Tuning a minibinder against an ABC transporter substrate-binding protein

The target is a substrate-binding protein from Oceanospirillales, possibly a single domain of it. Proteins of this family capture small molecules and deliver them to an ABC transporter. The site of interest is built mostly from loops, with a little helix, and mixes nonpolar side chains with charged ones.

The target sequence: MAALASRYAGAEPVPVFYQVWDEPLMSVNDAHLIGQVVSICGGVNVFGDLARLVPRIDDESVLAADPEAIIAGGMGEENRHWLTHWEQYSSLTAVARGNLFFVPPSLIQRPTPRLLEGSRILCEKLEVARGRR

The 66-residue starting binder: GVNEAVLELIFYVADNPKLSPATKQAIYKKFRQFIAAHPDDDSEESREAFRKFRKKILDFIKKALQ

The predicted pose of the binder on its target:
Amino acid sequence: MAALASRYAGAEPVPVFYQVWDEPLMSVNDAHLIGQVVSICGGVNVFGDLARLVPRIDDESVLAADPEAIIAGGMGEENRHWLTHWEQYSSLTAVARGNLFFVPPSLIQRPTPRLLEGSRILCEKLEVARGRR
Amino acid sequence: GVNEAVLELIFYVADNPKLSPATKQAIYKKFRQFIAAHPDDDSEESREAFRKFRKKILDFIKKALQ
């Protein structure tokens, strides 16, 4: 994890919405392990300052935040459904640039040896987002 | 809050390779119902509701894997 943090310390910030559930819509704040991985990769969690660890949010809050990337990390194969939901909002920066990404939740949800692999995948997705600027 | 524990259980189900996609979908319906019916707070009522729900989910999984 330290090597990954060093690699991305100078990276340009990427505003990120990380989606963990669909109905009701849920995210994570910066205290959550997932939020910490987002920060290590040079992401800025658009809901990072919310008081709840796993806050409930709505579409309007995501639209107002206008994230550059949307990452879905829940229900395994079901997240394609989650990401297509956002395509109706063609003016969202993440949608306009095609920065709708999936990260397998099994790799990132717990502090296991697999966390490093999940973190690398998330960091690589943010590199893709940076490249689409 | 209760959503942290709920999310942990969702991840356990999602990552379980022994569960069929159909079984996972049935369980996800139960999660949507539970989350919609219960606030994300620190009350004993919410904690008790989650303990009962967690037991139902784990029993459902156990039966599905027999």
């Amino acid at each position: 994890m330290a090597a990954l943090a060093s690699r991305y310390a100078g990276a340009e910030p990427v505003p990120v919405f990380y989606q963990v559930w669909d109905e009701p819509l849920m995210s994570v704040n910066d205290a959550h392990l997932i939020g910490q991985v987002v920060s290590i990769c040079g992401g800025v969690n658009v809901f990072g300052d919310l008081a709840r660890l796993v806050p409930r949010i709505d579409d309007e809050s995501v639209l107002a935040a206008d994230p550059e990337a949307i990452i879905a990390g829940g229900m395994g194969e079901e997240n394609r459904h989650w990401l297509t939901h956002w395509e109706q909002y063609s003016s969202l920066t993440a949608v306009a640039r095609g920065n709708l990404f999936f990260v397998p939740p099994s790799l990132i949800q717990r502090p296991t040896p697999r966390l490093l692999e999940g973190s690398r995948i998330l960091c690589e997705k943010l590199e893709v987002a940076r490249g689409r600027r | 809050g209760v959503n942290e524990a709920v999310l942990e259980l969702i991840f356990y189900v999602a990552d379980n390779p022994k569960l069929s996609p159909a079984t996972k979908q049935a369980i996800y319906k139960k999660f949507r119902q539970f989350i919609a019916a219960h606030p994300d707070d620190d009350s004993e009522e919410s904690r008790e509701a989650f303990r009962k729900f967690r037991k139902k989910i784990l029993d459902f999984i156990k039966k599905a894997l027999q």

All structures and effects on binding described here come from a prediction model, and none was measured in a lab.

At the start, the binder's first helix lies along the target's Val20, Val54, Ile34 and Gln109. Its second helix meets the target's Trp21 and the acidic Asp22 and Glu23, and the loop that follows reaches the target's Arg52 and Arg56. Mutations are always in the binder, and each candidate is made from, and compared with, the running best.

The first candidate, D40Y, is a poorer predicted binder. The loop residue Asp40 only grazes the target, whereas tyrosine lies against the target's Arg52 and Arg56 and hydrogen bonds to Arg52. The added contact may not make up for removing a negative charge near these arginines.

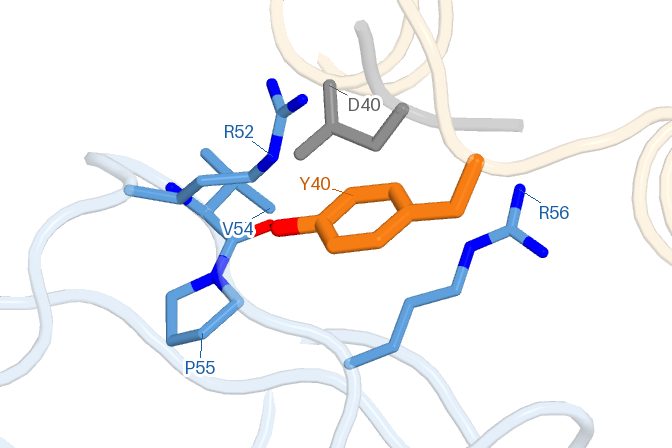
D40Y beside the target's Arg52, Val54 and Arg56, with the old side chain gray, the new one orange and target residues blue. Dashes in these pictures mark polar contacts in a single prediction; only those that persist from model to model count as bonds in the text.

With L7D, the design is far less likely to bind, by the model. Leu7, in the first helix, rests on the target's Val20 and Val54, and with aspartate there the model cannot place the binder reliably. Burying a charge against valines is probably too costly.

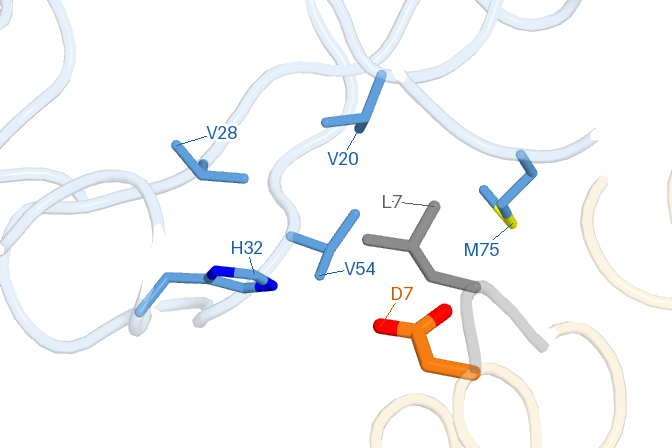
L7D with the target's Val20, His32 and Val54.

Next come N3S and H38N together, and the pair is predicted to strengthen binding. In the first helix, Ser3 keeps the asparagine's contact with the target's Val54 and its hydrogen bond to Arg56, but drops the bond to Val54's backbone. In the loop, Asn38 retains the histidine's backbone hydrogen bond to the target's Arg56, and the binder's Asp40 now settles against that arginine. Neither mutation can be credited alone, and both enter the running best.

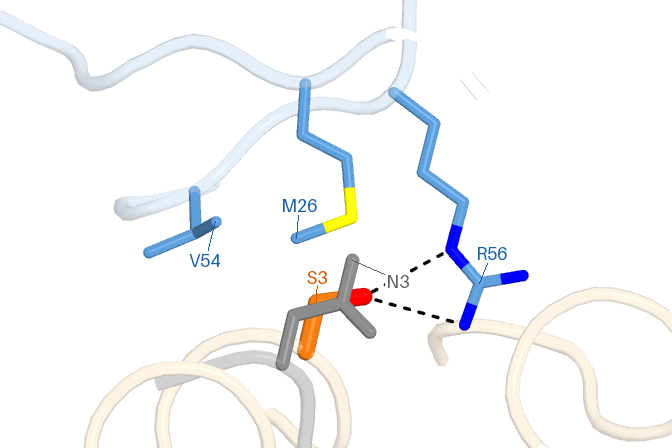
N3S with the target's Met26, Val54 and Arg56.

F11W gives a better predicted binder. In the running best, Phe11 of the first helix touches only the target's Gln109, while tryptophan also reaches His32 and Ile34. The larger ring seems to fill this part of the site more fully, and it is carried forward.

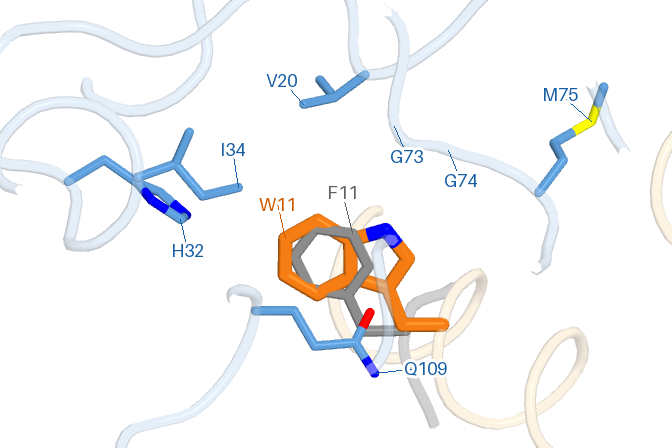
F11W among the target's His32, Ile34 and Gln109.

E4A leaves predicted binding about the same. Glu4, in the first helix, leans on the target's Leu53, and alanine hardly reaches it, so that contact appears to matter little. The running best keeps glutamate.

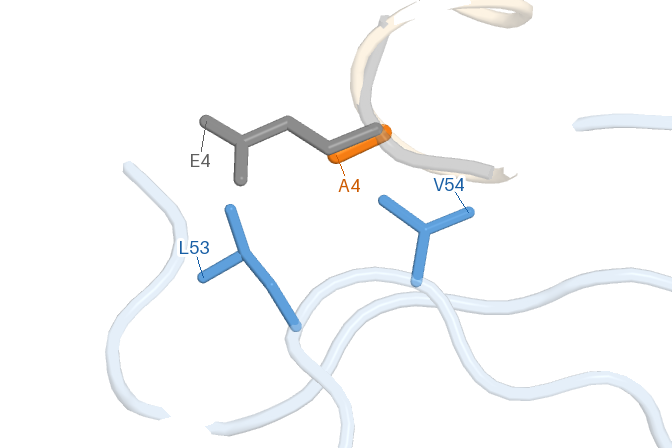
E4A near the target's Leu53 and Val54.

The D42S candidate is expected to be a weaker binder. Asp42, in the loop, forms a salt bridge with the target's Arg52, which serine merely brushes. The binder's Asp41 takes over the bridge, but its Asp40 loses a backbone hydrogen bond to Arg52 and its contact with Arg56, so the substitute arrangement looks incomplete.

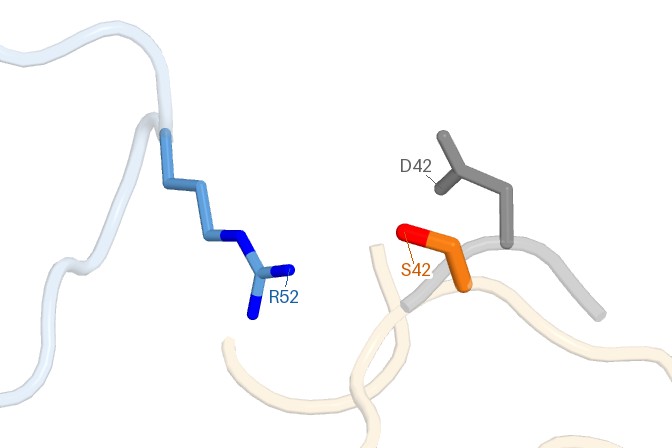
D42S and the target's Arg52.

D40S is predicted to weaken binding sharply. Serine holds neither of Asp40's links to the target's arginines, and farther away the binder's Tyr28 leaves the target's Trp21. Along with the tyrosine result, this suggests that aspartate helps seat the loop on a positively charged surface.

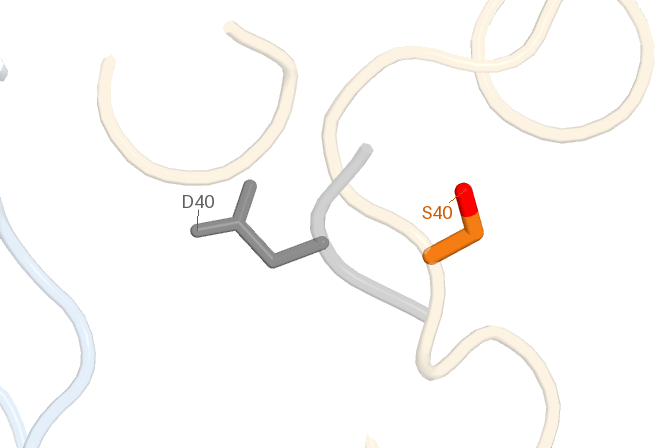
D40S, with the old binder laid onto the new pose and no target residue near enough to draw.

Combining L7E with D40E makes a much poorer predicted binder. The model finds no trustworthy arrangement for the complex, so new contacts cannot be read. A charge replacing Leu7 on the target's valines is a plausible cause, given L7D, but the effect of lengthening Asp40 cannot be separated out.

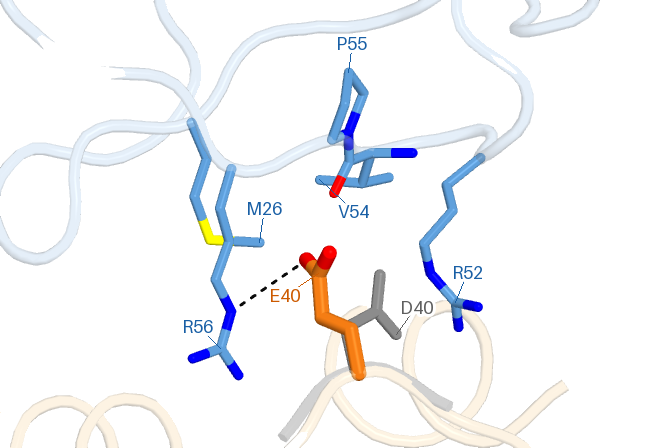
D40E with the target's Arg52, Val54 and Arg56.

N38Y is less likely to bind, by the model. Tyrosine preserves the backbone hydrogen bond to the target's Arg56, but the binder's Asp40 slips off that arginine. This contact was also missing with histidine at 38, so a ring here may shift the loop.

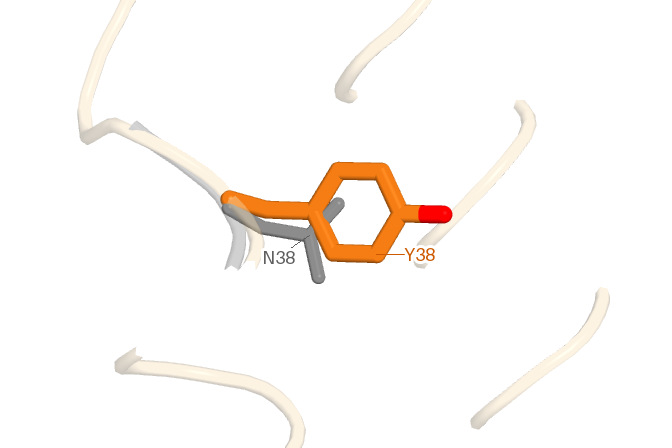
N38Y, with no target residue close enough to be shown.

L7I is expected to give a weaker binder. Isoleucine keeps the target's Val20, but trades Val54 for Trp21 and Met26. Meanwhile the binder's Ala14 loses the target's Met75, and its Tyr28 loses Trp21. Branching close to the backbone may change how the helix sits, which would mean that shape matters here as well as hydrophobicity.

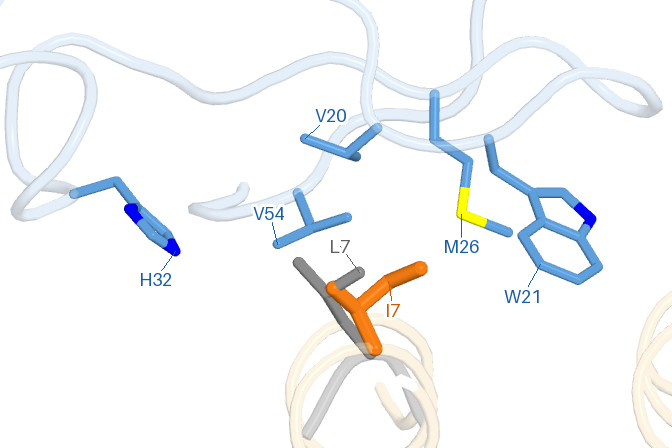
L7I among the target's Val20, Trp21, Met26 and Val54.

For D42I, the model predicts much weaker binding. Isoleucine touches the target's Arg52 but cannot form the aspartate's salt bridge. Distant contacts shift too, with the binder's Trp11 leaving the target's Ile34. Both replacements at 42 point to the value of a negative charge.

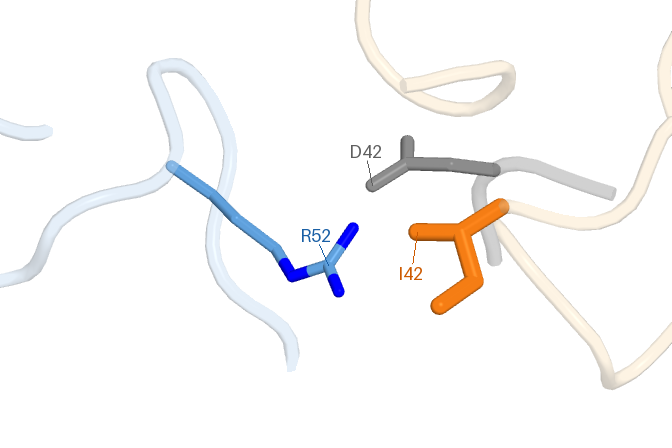
D42I by the target's Arg52, with the old binder laid onto the new pose.

R32Y makes the design a far poorer predicted binder. The binder's Arg32, in the second helix, lies against the target's Trp21 and Glu23 and forms a salt bridge with Asp22. Tyrosine still meets Trp21 and hydrogen bonds to Asp22, but a neutral ring is evidently a poor substitute beside these acidic residues.

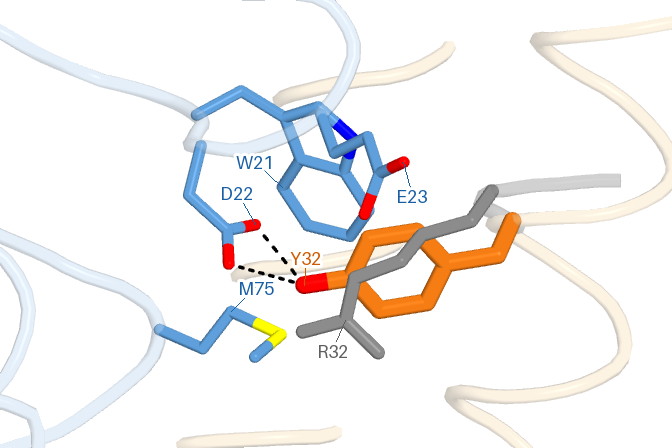
R32Y with the target's Trp21, Asp22 and Glu23.

The W11H candidate is much less likely to bind, by the model. Histidine gains a hydrogen bond to the target's Gln109 but gives up the tryptophan's contacts with His32 and Ile34. Covering that surface seems to be worth more than the new bond.

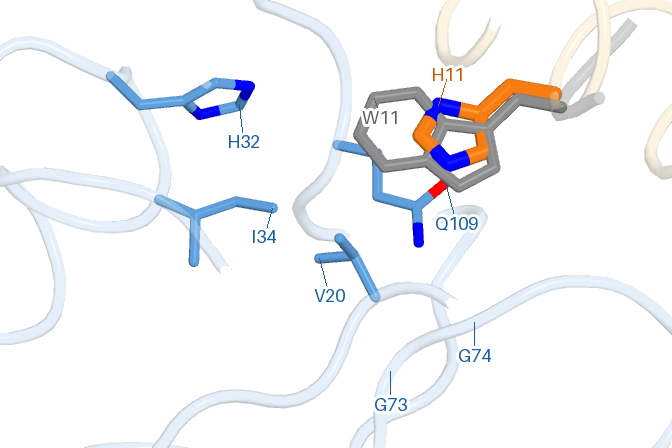
W11H with the target's His32, Ile34 and Gln109.

W11E is predicted to weaken binding greatly. Glutamate abandons the tryptophan's partners for the target's Met75 and a salt bridge with Arg110, while the binder's Tyr28 and Phe31 both come off the target's Trp21. The salt bridge apparently cannot pay for so much lost aromatic packing.

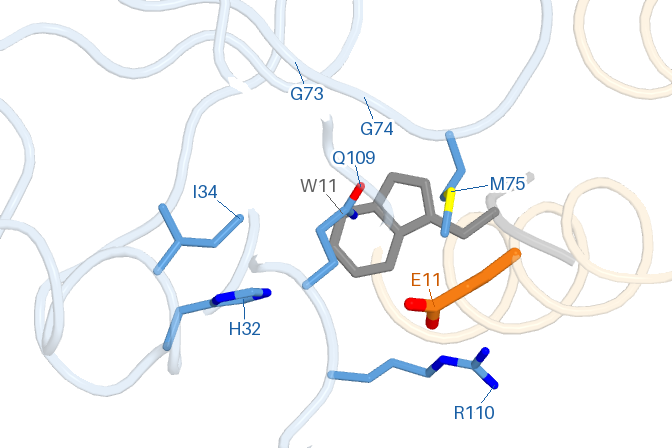
W11E with the target's Ile34, Met75, Gln109 and Arg110.

With R32A, the design is expected to be a far weaker binder. Alanine loses the arginine's hold on the target's Asp22 and Glu23 and scarcely reaches Trp21. As with R32Y, the binder's Ile35 also parts from the target's Met26, suggesting that the arginine steadies its neighbors.

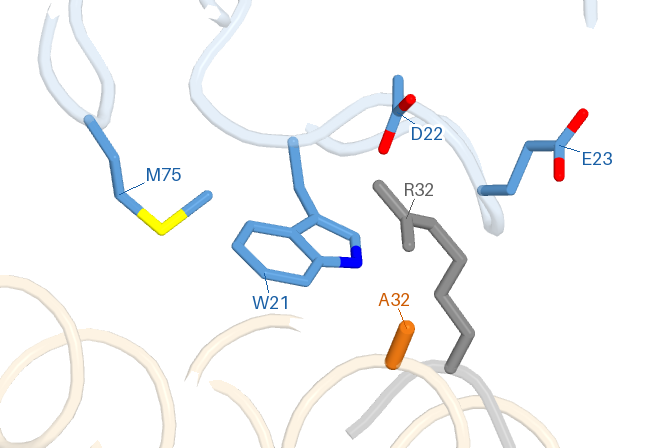
R32A facing the target's Trp21, Asp22 and Glu23.

S3K yields a much poorer predicted binder. Ser3 sits against the target's Val54 and hydrogen bonds to Arg56, and with lysine no dependable binding position emerges. A long, positive side chain could both crowd this spot and repel the arginine.

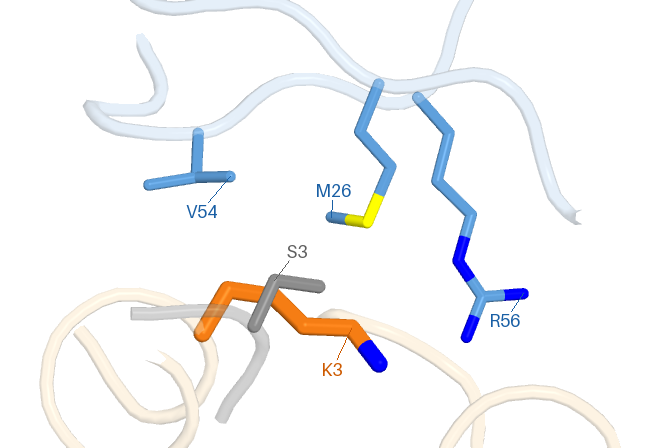
S3K beside the target's Met26, Val54 and Arg56.

D15E makes no clear difference to predicted binding. Asp15, in the first helix, hydrogen bonds to the target's Gln109, and glutamate does the same while also touching Ser106. Either length seems to serve, and aspartate stays.

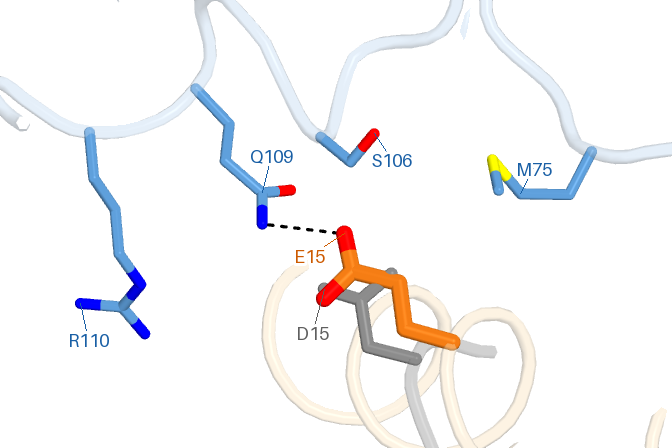
D15E near the target's Ser106 and Gln109.

Together, A14K and R32K leave the design far less likely to bind, by the model. In the first helix, Lys14 loses the alanine's contact with the target's Met75. Lys32 still touches the target's Trp21 but, despite its charge, makes no salt bridge with Asp22. The binder's Trp11 also leaves the target's His32 and Ile34. Either mutation, or both, could be responsible.

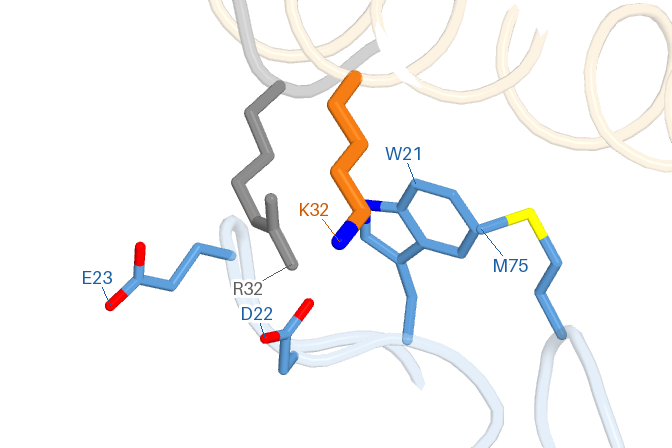
R32K with the target's Trp21, Asp22 and Glu23.

I35L is predicted to strengthen binding. In the second helix, leucine keeps the isoleucine's contacts with the target's Trp21, Pro24 and Met26 and the backbone hydrogen bond to Arg56, though it no longer rests against that arginine. The binder's Glu4 also picks up the target's Val54. These small shifts do not clearly explain the gain, although leucine does generally suit a helix better. It joins the running best.

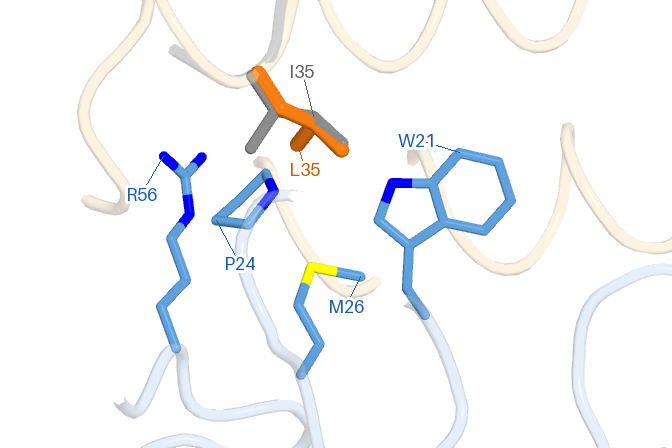
I35L among the target's Trp21, Pro24, Met26 and Arg56.

The best design overall carries N3S, F11W, I35L and H38N. It is a far better predicted binder than the starting design, and the model is confident in its interface.

The final sequence: GVSEAVLELIWYVADNPKLSPATKQAIYKKFRQFLAANPDDDSEESREAFRKFRKKILDFIKKALQ

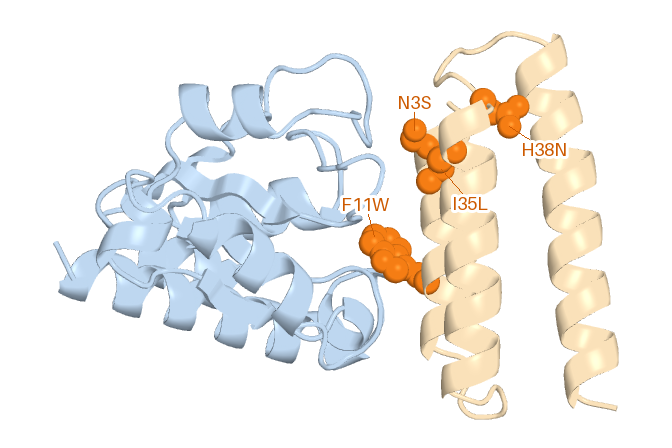
The final complex, with the target pale blue, the binder pale orange and side chains that differ from the start as orange spheres.

For this target, the predictions favor a well-fitted nonpolar center with matched charges around it. The binder's first helix does best with leucine at 7, on the target's Val20 and Val54, and tryptophan at 11, spanning His32, Ile34 and Gln109. The binder's Ile10, Tyr28, Phe31 and Leu35 gather around the target's Trp21, and arginine at binder position 32 ties that cluster to the target's Asp22. Facing the target's Arg52 and Arg56, the model prefers aspartates at binder positions 40 and 42, with the compact, polar pairing of Ser3 and Asn38 nearby. Binder position 4 tolerates alanine, and 15 accepts either acidic residue.

The predictions argue against a negative charge or isoleucine at binder position 7, a smaller polar residue at 11, lysine at 3, tyrosine at 38, and giving up the charges at 32, 40 or 42. A new hydrogen bond or salt bridge is not expected to help when it comes at the cost of those anchors.